The starting design was a 118-residue nanobody against an Asp23/Gls24 family envelope stress response protein from Microbacterium sp.

Target sequence: MSDLEPLARRVDDALRAVDGVVDVYAARPLAARVLRTTLDADAPLSAVTENTDGLTVEVSIGVTDASPSVDTARRAAIAVGEALGGTPASLTVRVSRVVRDAGAVGAGGVA

Starting nanobody: QVQLQESGGGLVQAGGSLRLSCAASGYTSSIDSMGWYRQAPGKEREFVAAILGVNVMIYADSVKGRFTISRDNAKNTVYLQMNSLKPEDTAVYYCAAETKGGPEPQYWGQGTQVTVSS

In silico complex, binder last:
């Protein structure tokens, strides 16, 4: 019943702002594929669900290989926590892709 | 100073399970995160999983759905439950701890061998 979709979109936006995160992927790829086929919805990519002890949040990110994946994932976790406004949550971060080439340097050097 | 001791490694058949433990001692209040890395012969050490506090878990894609990291705060102990093991999981598994963020952990255990036979 609870509509957690706006919160999941805030999570997606927070992830995209993290230095070293180059992409955000559907945390539940099968479910996202079904939604696109049936609704063509602007569905959030991160998953936020409610449980008895708070929220369960799952995110899937692509990161550059210019930074250690764990360090980028840590910064992503902090950003997600801020987006949740202090609501108690269990967060799972999956690093689903490491992008090899000039992502971090190229992104910073466009000027 | 932080000291880390791994246990639970061994030989197991493919499809089997193992549970690794890592007990931290010393100045454990300084630990920000704990996790697991692994290194197979001739390969670079790779990240497996980490836990920040008790509620943030990070996993490499290669262990998705098969490994679970957890932490017992009362014991300063982190566990890695390894299910559906494959020969490709054969490696020395290292426990690691960070007291601050950065490119790599500041403290490492001695490693425990996990061998998965086909």
């Amino acid at each position: 019943m609870s509509d957690l979709e706006p919160l999941a979109r805030r999570v997606d936006d927070a992830l995209r702002a993290v230095d070293g995160v180059v992409d955000v992927y559907a945390a539940r790829p099968l479910a996202a594929r079904v939604l696109r086929t049936t609704l063509d919805a602007d569905a959030p990519l991160s998953a936020v669900t409610e449980n008895t002890d708070g929220l369960t949040v799952e995110v899937s990110i692509g990161v550059t290989d210019a930074s250690p994946s764990v360090d980028t994932a840590r910064r992503a976790a902090i950003a997600v926590g801020e987006a949740l406004g202090g609501t108690p949550a269990s967060l799972t971060v999956r690093v689903s892709r490491v992008v090899r080439d000039a992502g971090a340097v190229g992104a910073g050097g466009v000027a | 100073q932080v000291q880390l001791q791994e246990s639970g490694g061994g030989l197991v058949q493919a499809g089997g399970s193992l549970r690794l433990s890592c007990a931290a001692s010393g100045y454990t209040s300084s630990i920000d995160s704990m996790g697991w890395y692994r290194q197979a012969p001739g390969k670079e050490r790779e990240f497996v999983a980490a836990i920040l506090g008790v509620n943030v878990m990070i996993y490499a894609d290669s262990v998705k759905g098969r490994f679970t990291i957890s932490r017992d705060n009362a014991k300063n102990t982190v566990y890695l439950q390894m299910n559906s093991l494959k020969p490709e999981d054969t490696a020395v598994y290292y426990c690691a701890a960070e007291t601050k963020g950065g490119p790599e952990p500041q403290y490492w255990g001695q490693g425990t061998q996990v061998t998965v036979s086909s």

All structures and binding effects here were computed, not observed experimentally. Numbering is sequential along each chain, and residues are the nanobody's unless assigned to the target.

The CDR2 region lay along a target strand, with Asn55, Met57, Tyr59 and framework Asp61 forming backbone hydrogen bonds to target Leu91, Val93 and Val95. On the neighbouring helix, Phe47 rested on target Val70 and Ile58 on target Ala73. Target Arg74 formed salt bridges with Asp32 and Glu98, hydrogen-bonded to Ser33 and lay against Leu52.

## Step 1: positions 52 and 98

Leu52→Ile with Glu98→Asp: a better predicted binder. Ile52 still lay against target Arg74, the shorter acid kept its salt bridge to that arginine, and Pro103 gained contact with target Pro68. The pair may have allowed a closer fit, and both substitutions were carried forward.

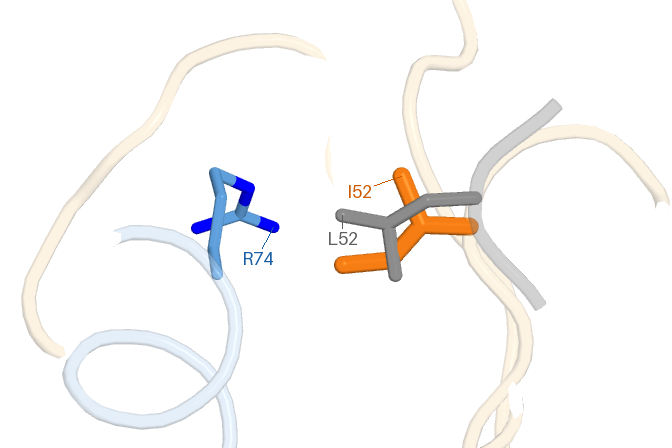
Leu52→Ile beside target Arg74, with the old side chain gray, the new one orange and target residues blue. Only one of the repeated predictions is pictured each time, with dashes for its possible hydrogen bonds; the text counts only contacts that most of the models share.

## Step 2: positions 58 and 59

After Ile58→Glu and Tyr59→Trp, the modelled interface was plausibly far less stable. Ile58 had covered target Ala73 and Val93, and Tyr59 target Thr92. The variant had no reliable pose, but burying a charge in that nonpolar patch was a likely cost.

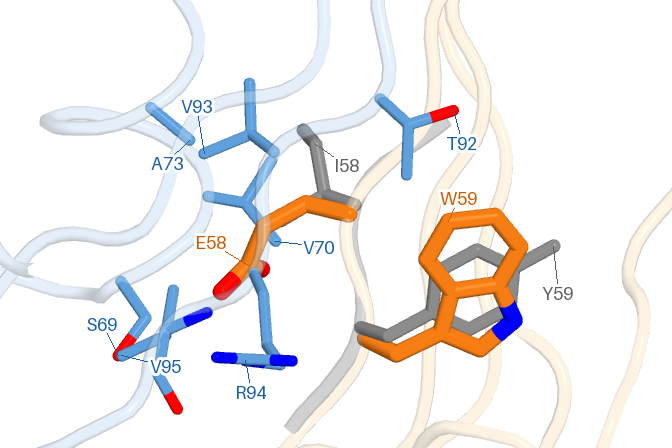
Ile58→Glu and Tyr59→Trp overlaid on the earlier pose, near target Ala73, Thr92 and Val93.

## Step 3: position 57 and CDR3

With Met57→Leu, Gly102→Pro, Pro103→Glu and Gln106→Ile in place, predicted engagement was far worse than for the best design so far. Leu57 kept the backbone bonds, and position 106 remained without steady contact. Positions 102 and 103 lost their contacts, including that with target Pro68, while Asp98 sat near target Asp71. Lost packing and repulsion between the acids could explain the decline.

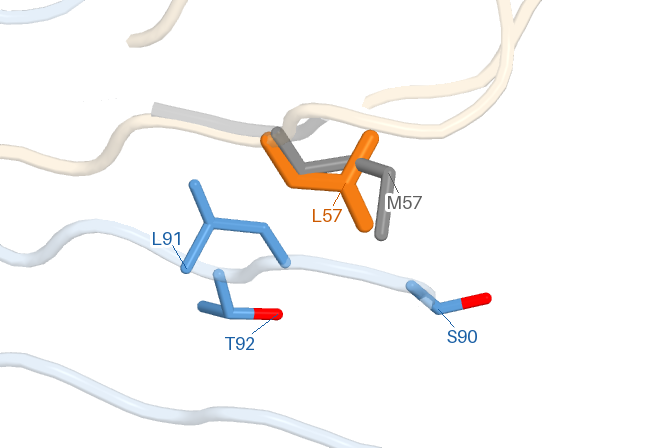
Met57→Leu beside target Ser90, Leu91 and Thr92.

## Step 4: all three CDRs

Ser33→Met, Ile52→Lys, Asn55→Leu and Gly102→Tyr: a much worse predicted binder, which could not be placed with confidence. Ser33 and Ile52 had both met target Arg74. Removing a hydroxyl partner and adding a positive charge there may have hurt, though neither was tested alone.

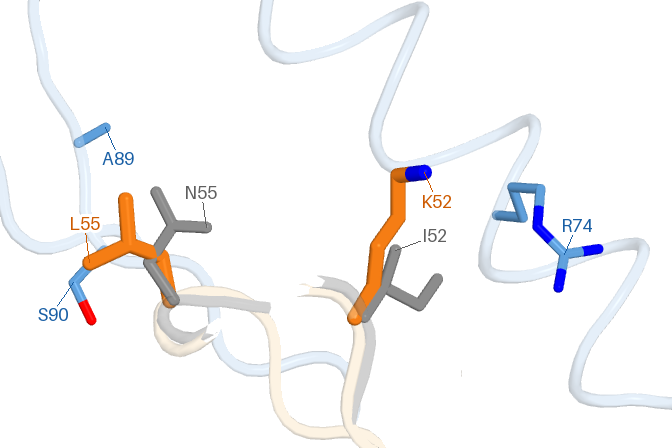
Asn55→Leu and Ile52→Lys overlaid on the earlier pose, near target Arg74, Ala89 and Ser90.

## Step 5: position 58 and CDR3

The interface after Ile58→Tyr, Asp98→Glu, Gly101→Asn and Pro103→Ile was predicted to be far less stable. No dependable pose emerged. Glu98 had already paired with target Arg74 at the start, so likelier causes were a ring crowding target Ala73 and Val93, or a reshaped CDR3.

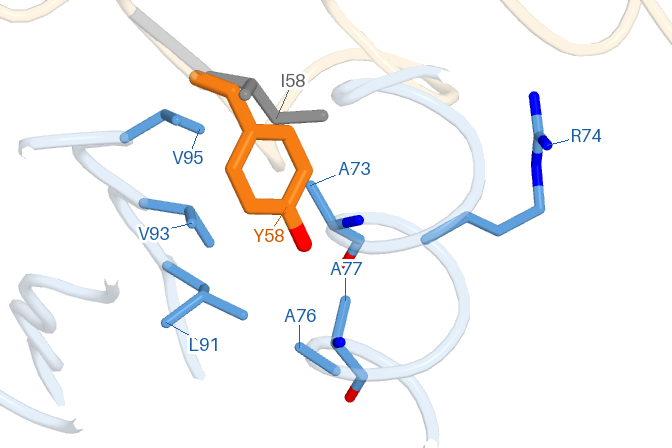
Ile58→Tyr overlaid on the earlier pose, near target Ala73, Ala77 and Val93.

## Step 6: positions 57 and 102

With Met57→Ile and Gly102→Arg, the target was expected to be held far less well than by the best design so far. Met57 had bonded through its backbone, and Gly102 had only grazed target Asp71 and Arg74. The new pose was uncertain, and those contacts offered no clear explanation.

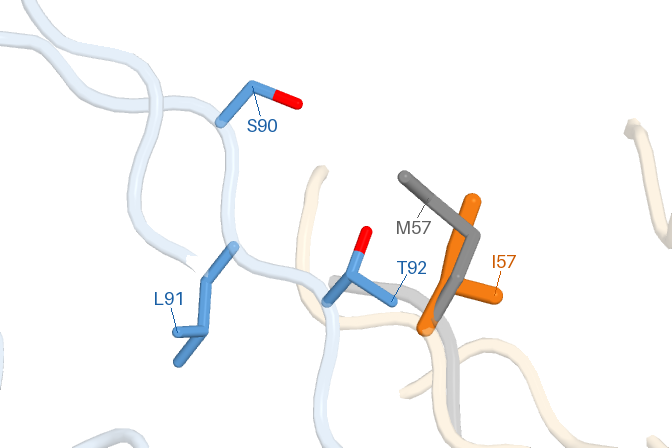
Met57→Ile overlaid on the earlier pose, near target Ser90, Leu91 and Thr92.

## Step 7: positions 56 to 58 and 104

Val56→Thr, Met57→Leu, Ile58→Val and Glu104→Pro: a better binder, by prediction. Thr56 retained contact with target Ala77 and Leu91, Leu57 kept the backbone bonds, and Val58 still covered target Ala73 and Val93. Whereas Glu104 had brushed target Pro68, Pro104 rested on target Asp71, and Ile52 now also reached target Val70 and Ala73.

The smaller valine may have let the helix settle closer, while proline removed a negative charge near a target acid. All four were carried forward.

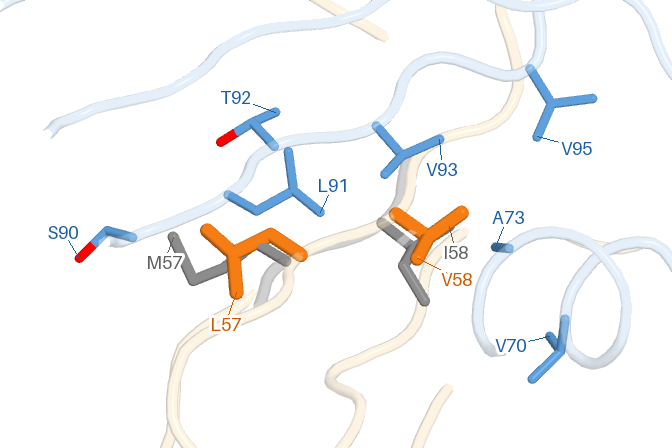
Met57→Leu and Ile58→Val beside target Ala73, Leu91 and Val93.

## Step 8: positions 50 and 59

After Ala50→Ser and Tyr59→Leu, the computed interface was plausibly less stable. Position 50 still only skimmed target Val70. Leu59 preserved the backbone bonds but lost tyrosine's contact with target Thr92, and a salt bridge between Asp61 and target Arg94 disappeared. The ring may help seat this stretch.

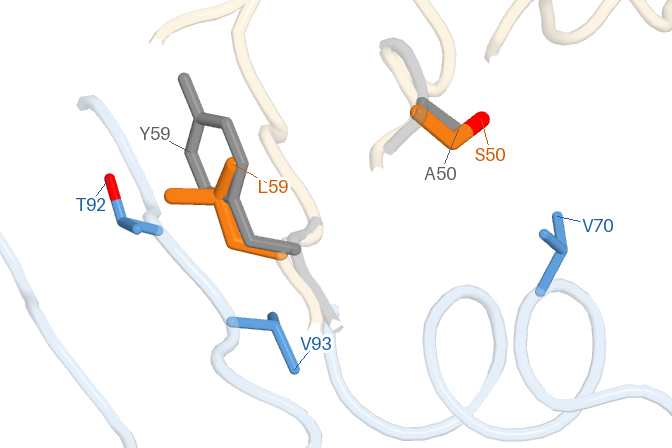
Tyr59→Leu and Ala50→Ser beside target Val70, Thr92 and Val93.

## Step 9: positions 56 and 57

With Thr56→Ser and Leu57→Ile in place, modelled engagement fell far below that of the best design so far, leaving no trustworthy pose. Serine lacks a methyl group that may have filled space against target Ala77 and Leu91. Ile57, also present in step 6, was another possible cause.

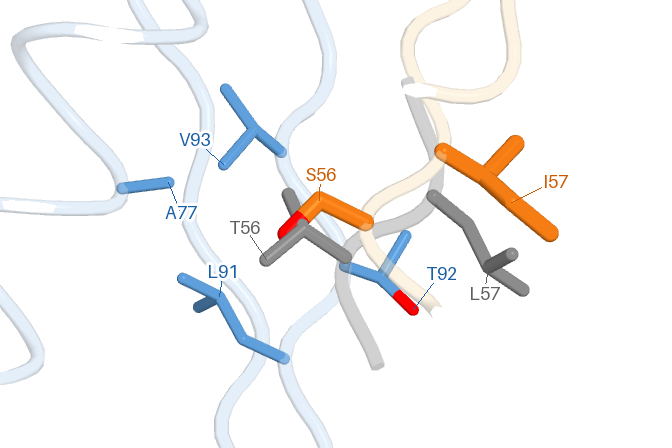
Leu57→Ile and Thr56→Ser beside target Ala77, Leu91 and Thr92.

## Step 10: positions 33, 56, 58 and 104

Ser33→Gly, Thr56→Asn, Val58→Thr and Pro104→Tyr: a far worse predicted binder, with no settled placement. The substitutions removed a hydroxyl bonded to target Arg74, made two packing positions more polar and replaced the proline on target Asp71. Any could have contributed.

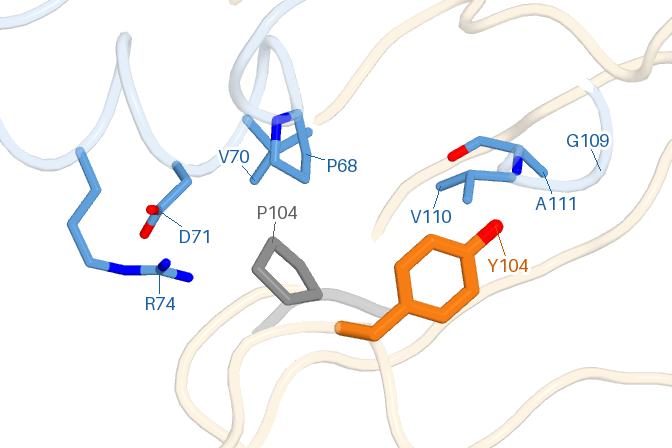
Pro104→Tyr overlaid on the earlier pose, near target Pro68, Asp71 and Arg74.

## Step 11: positions 52 and 58

The modelled interface after Ile52→Tyr and Val58→Leu was plausibly much less stable. Both original side chains had met target Ala73, so enlarging them together may have overfilled the space against the helix. No reliable pose was available to confirm this.

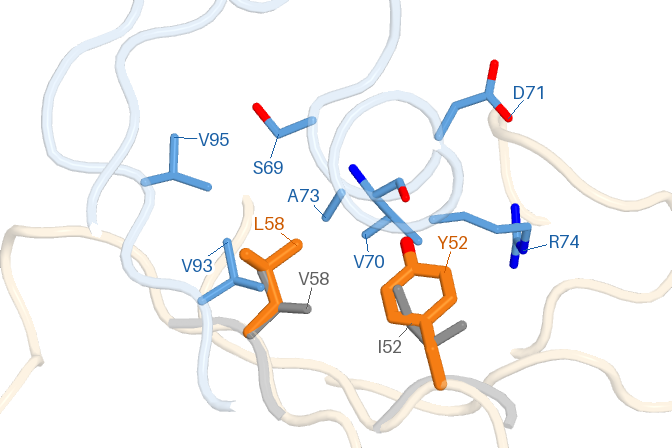
Ile52→Tyr and Val58→Leu overlaid on the earlier pose, near target Val70, Ala73 and Val93.

## Step 12: positions 58 and 104

With Val58→Ile and Pro104→Ser, predicted engagement was far poorer than for the best design so far. Ile58 still covered target Ala73 and Val93, but Ser104 left target Asp71 and merely grazed target Pro68. Ile52 lost target Val70 and Ala73. This reversed the contact gains of step 7, suggesting that Val58, Pro104 or both underlay them.

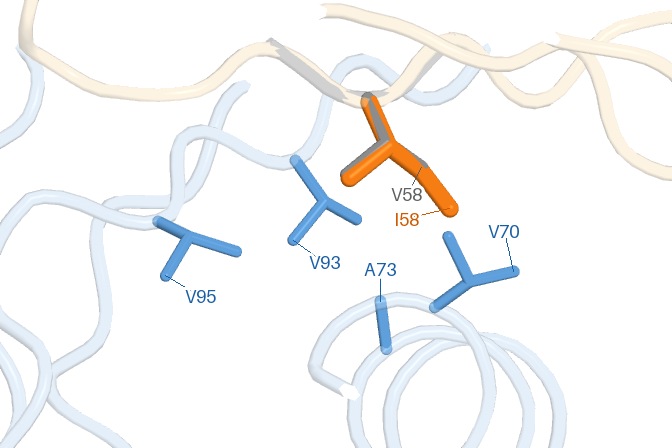
Val58→Ile beside target Val70, Ala73, Val93 and Val95.

## Step 13: positions 33, 55, 57 and 98

Ser33→Val, Asn55→Leu, Leu57→Val and Asp98→Gln: essentially no change in predicted binding. Positions 33 and 98 gave up their bonds to target Arg74; instead, Val33 met target Val70 and Gln98 hydrogen-bonded to target Asp71. Leu55 and Val57 kept the backbone bonds and added packing against target Ala89 and Thr92, respectively. Gains apparently balanced losses, and the substitutions were not kept.

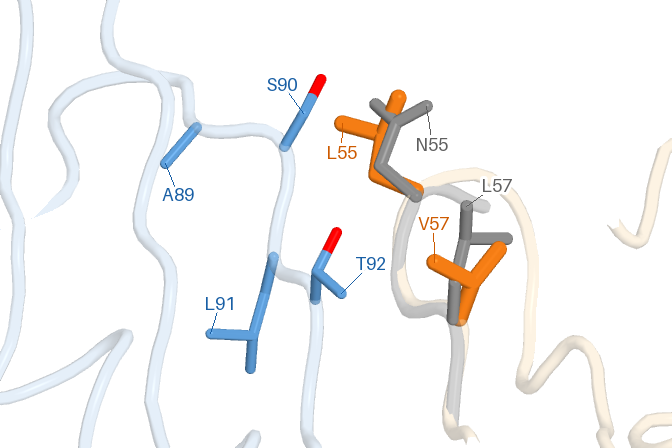
Leu57→Val and Asn55→Leu beside target Ala89, Leu91 and Thr92.

## Step 14: positions 58 and 59

After Val58→Thr and Tyr59→Ile, the interface was expected to be far less stable, and its geometry was unresolved. Threonine resembles valine in shape but would bring a hydroxyl against nonpolar target Ala73 and Val93. Losing the ring over target Thr92 may have added to the cost.

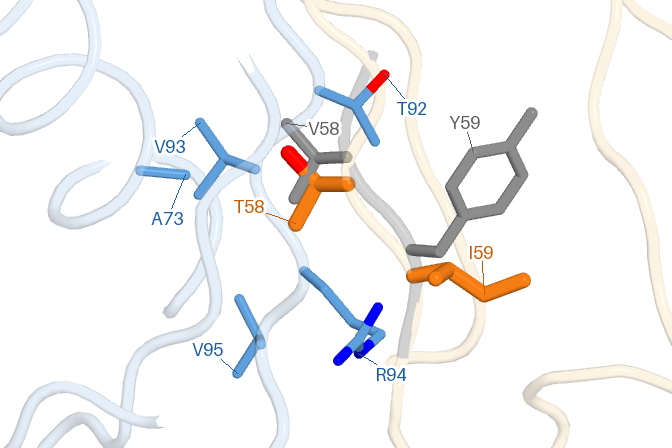
Tyr59→Ile and Val58→Thr beside target Ala73, Thr92 and Val93.

## Step 15: positions 59 and 98

With Tyr59→Leu and Asp98→Trp in place, computed engagement was much worse than for the best design so far, with no convincing pose. Leu59 had accompanied a milder decline in step 8, so replacing the acid paired with target Arg74 by a bulky ring probably did further harm.

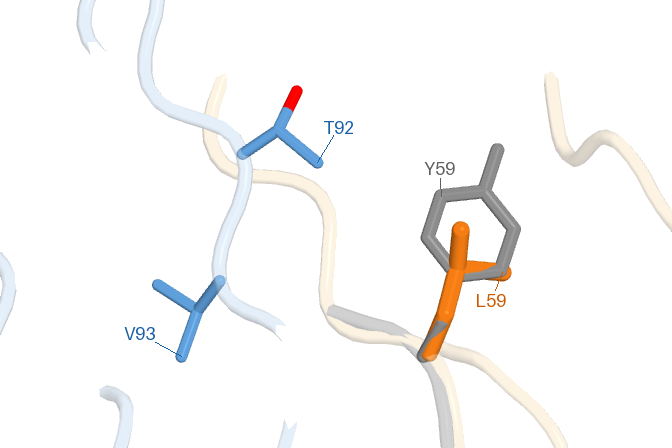
Tyr59→Leu overlaid on the earlier pose, near target Thr92 and Val93.

## Step 16: positions 52 and 58

Ile52→Tyr with Val58→Met: a far worse binder in the prediction, again without a dependable pose. As in step 11, crowding around target Ala73 was plausible. Both variants contained Tyr52, so the effect of position 58 could not be separated.

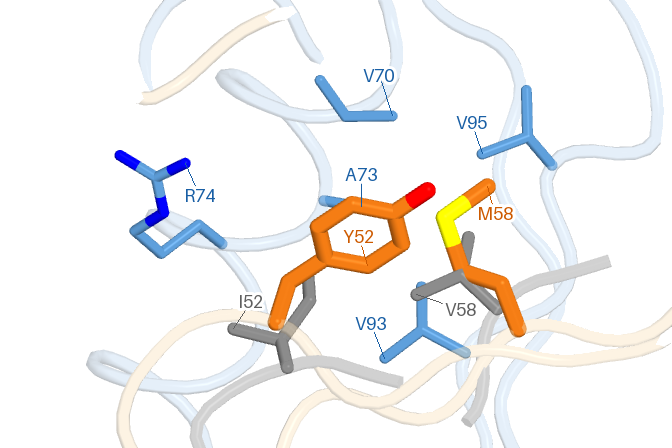
Ile52→Tyr and Val58→Met beside target Val70, Ala73, Arg74 and Val93.

## The resulting design

The best design overall came from step 7 and was predicted to bind far better than the start, with moderate confidence in its interface. It carried Leu52→Ile, Val56→Thr, Met57→Leu, Ile58→Val, Glu98→Asp and Glu104→Pro.

Final sequence: QVQLQESGGGLVQAGGSLRLSCAASGYTSSIDSMGWYRQAPGKEREFVAAIIGVNTLVYADSVKGRFTISRDNAKNTVYLQMNSLKPEDTAVYYCAADTKGGPPPQYWGQGTQVTVSS

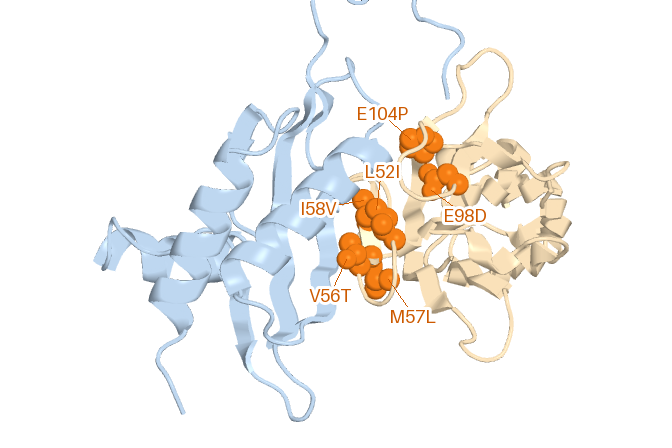
The final complex, with the target pale blue, the nanobody pale orange and side chains differing from the start as orange spheres.

The predictions favored backbone pairing from positions 55, 57, 59 and 61 to target Leu91, Val93 and Val95, supported by compact side chains against the helix. These were Ile52 and Val58 around target Ala73, Thr56 at target Ala77, and Pro104 on target Asp71. The best design also retained Phe47 on target Val70, Tyr59 over target Thr92 and Asp61 paired with target Arg94.

Asp32, Ser33 and Asp98 gave target Arg74 polar partners, although the latter two were replaceable when contacts were gained elsewhere. Position 57 accommodated methionine, leucine or valine. The predictions disfavored variants with polar or large residues at 58, lysine or tyrosine at 52, isoleucine at 57, or replacements for Tyr59 or Gly102. Each of these cautions rested on combined substitutions, so no single residue's cost was established.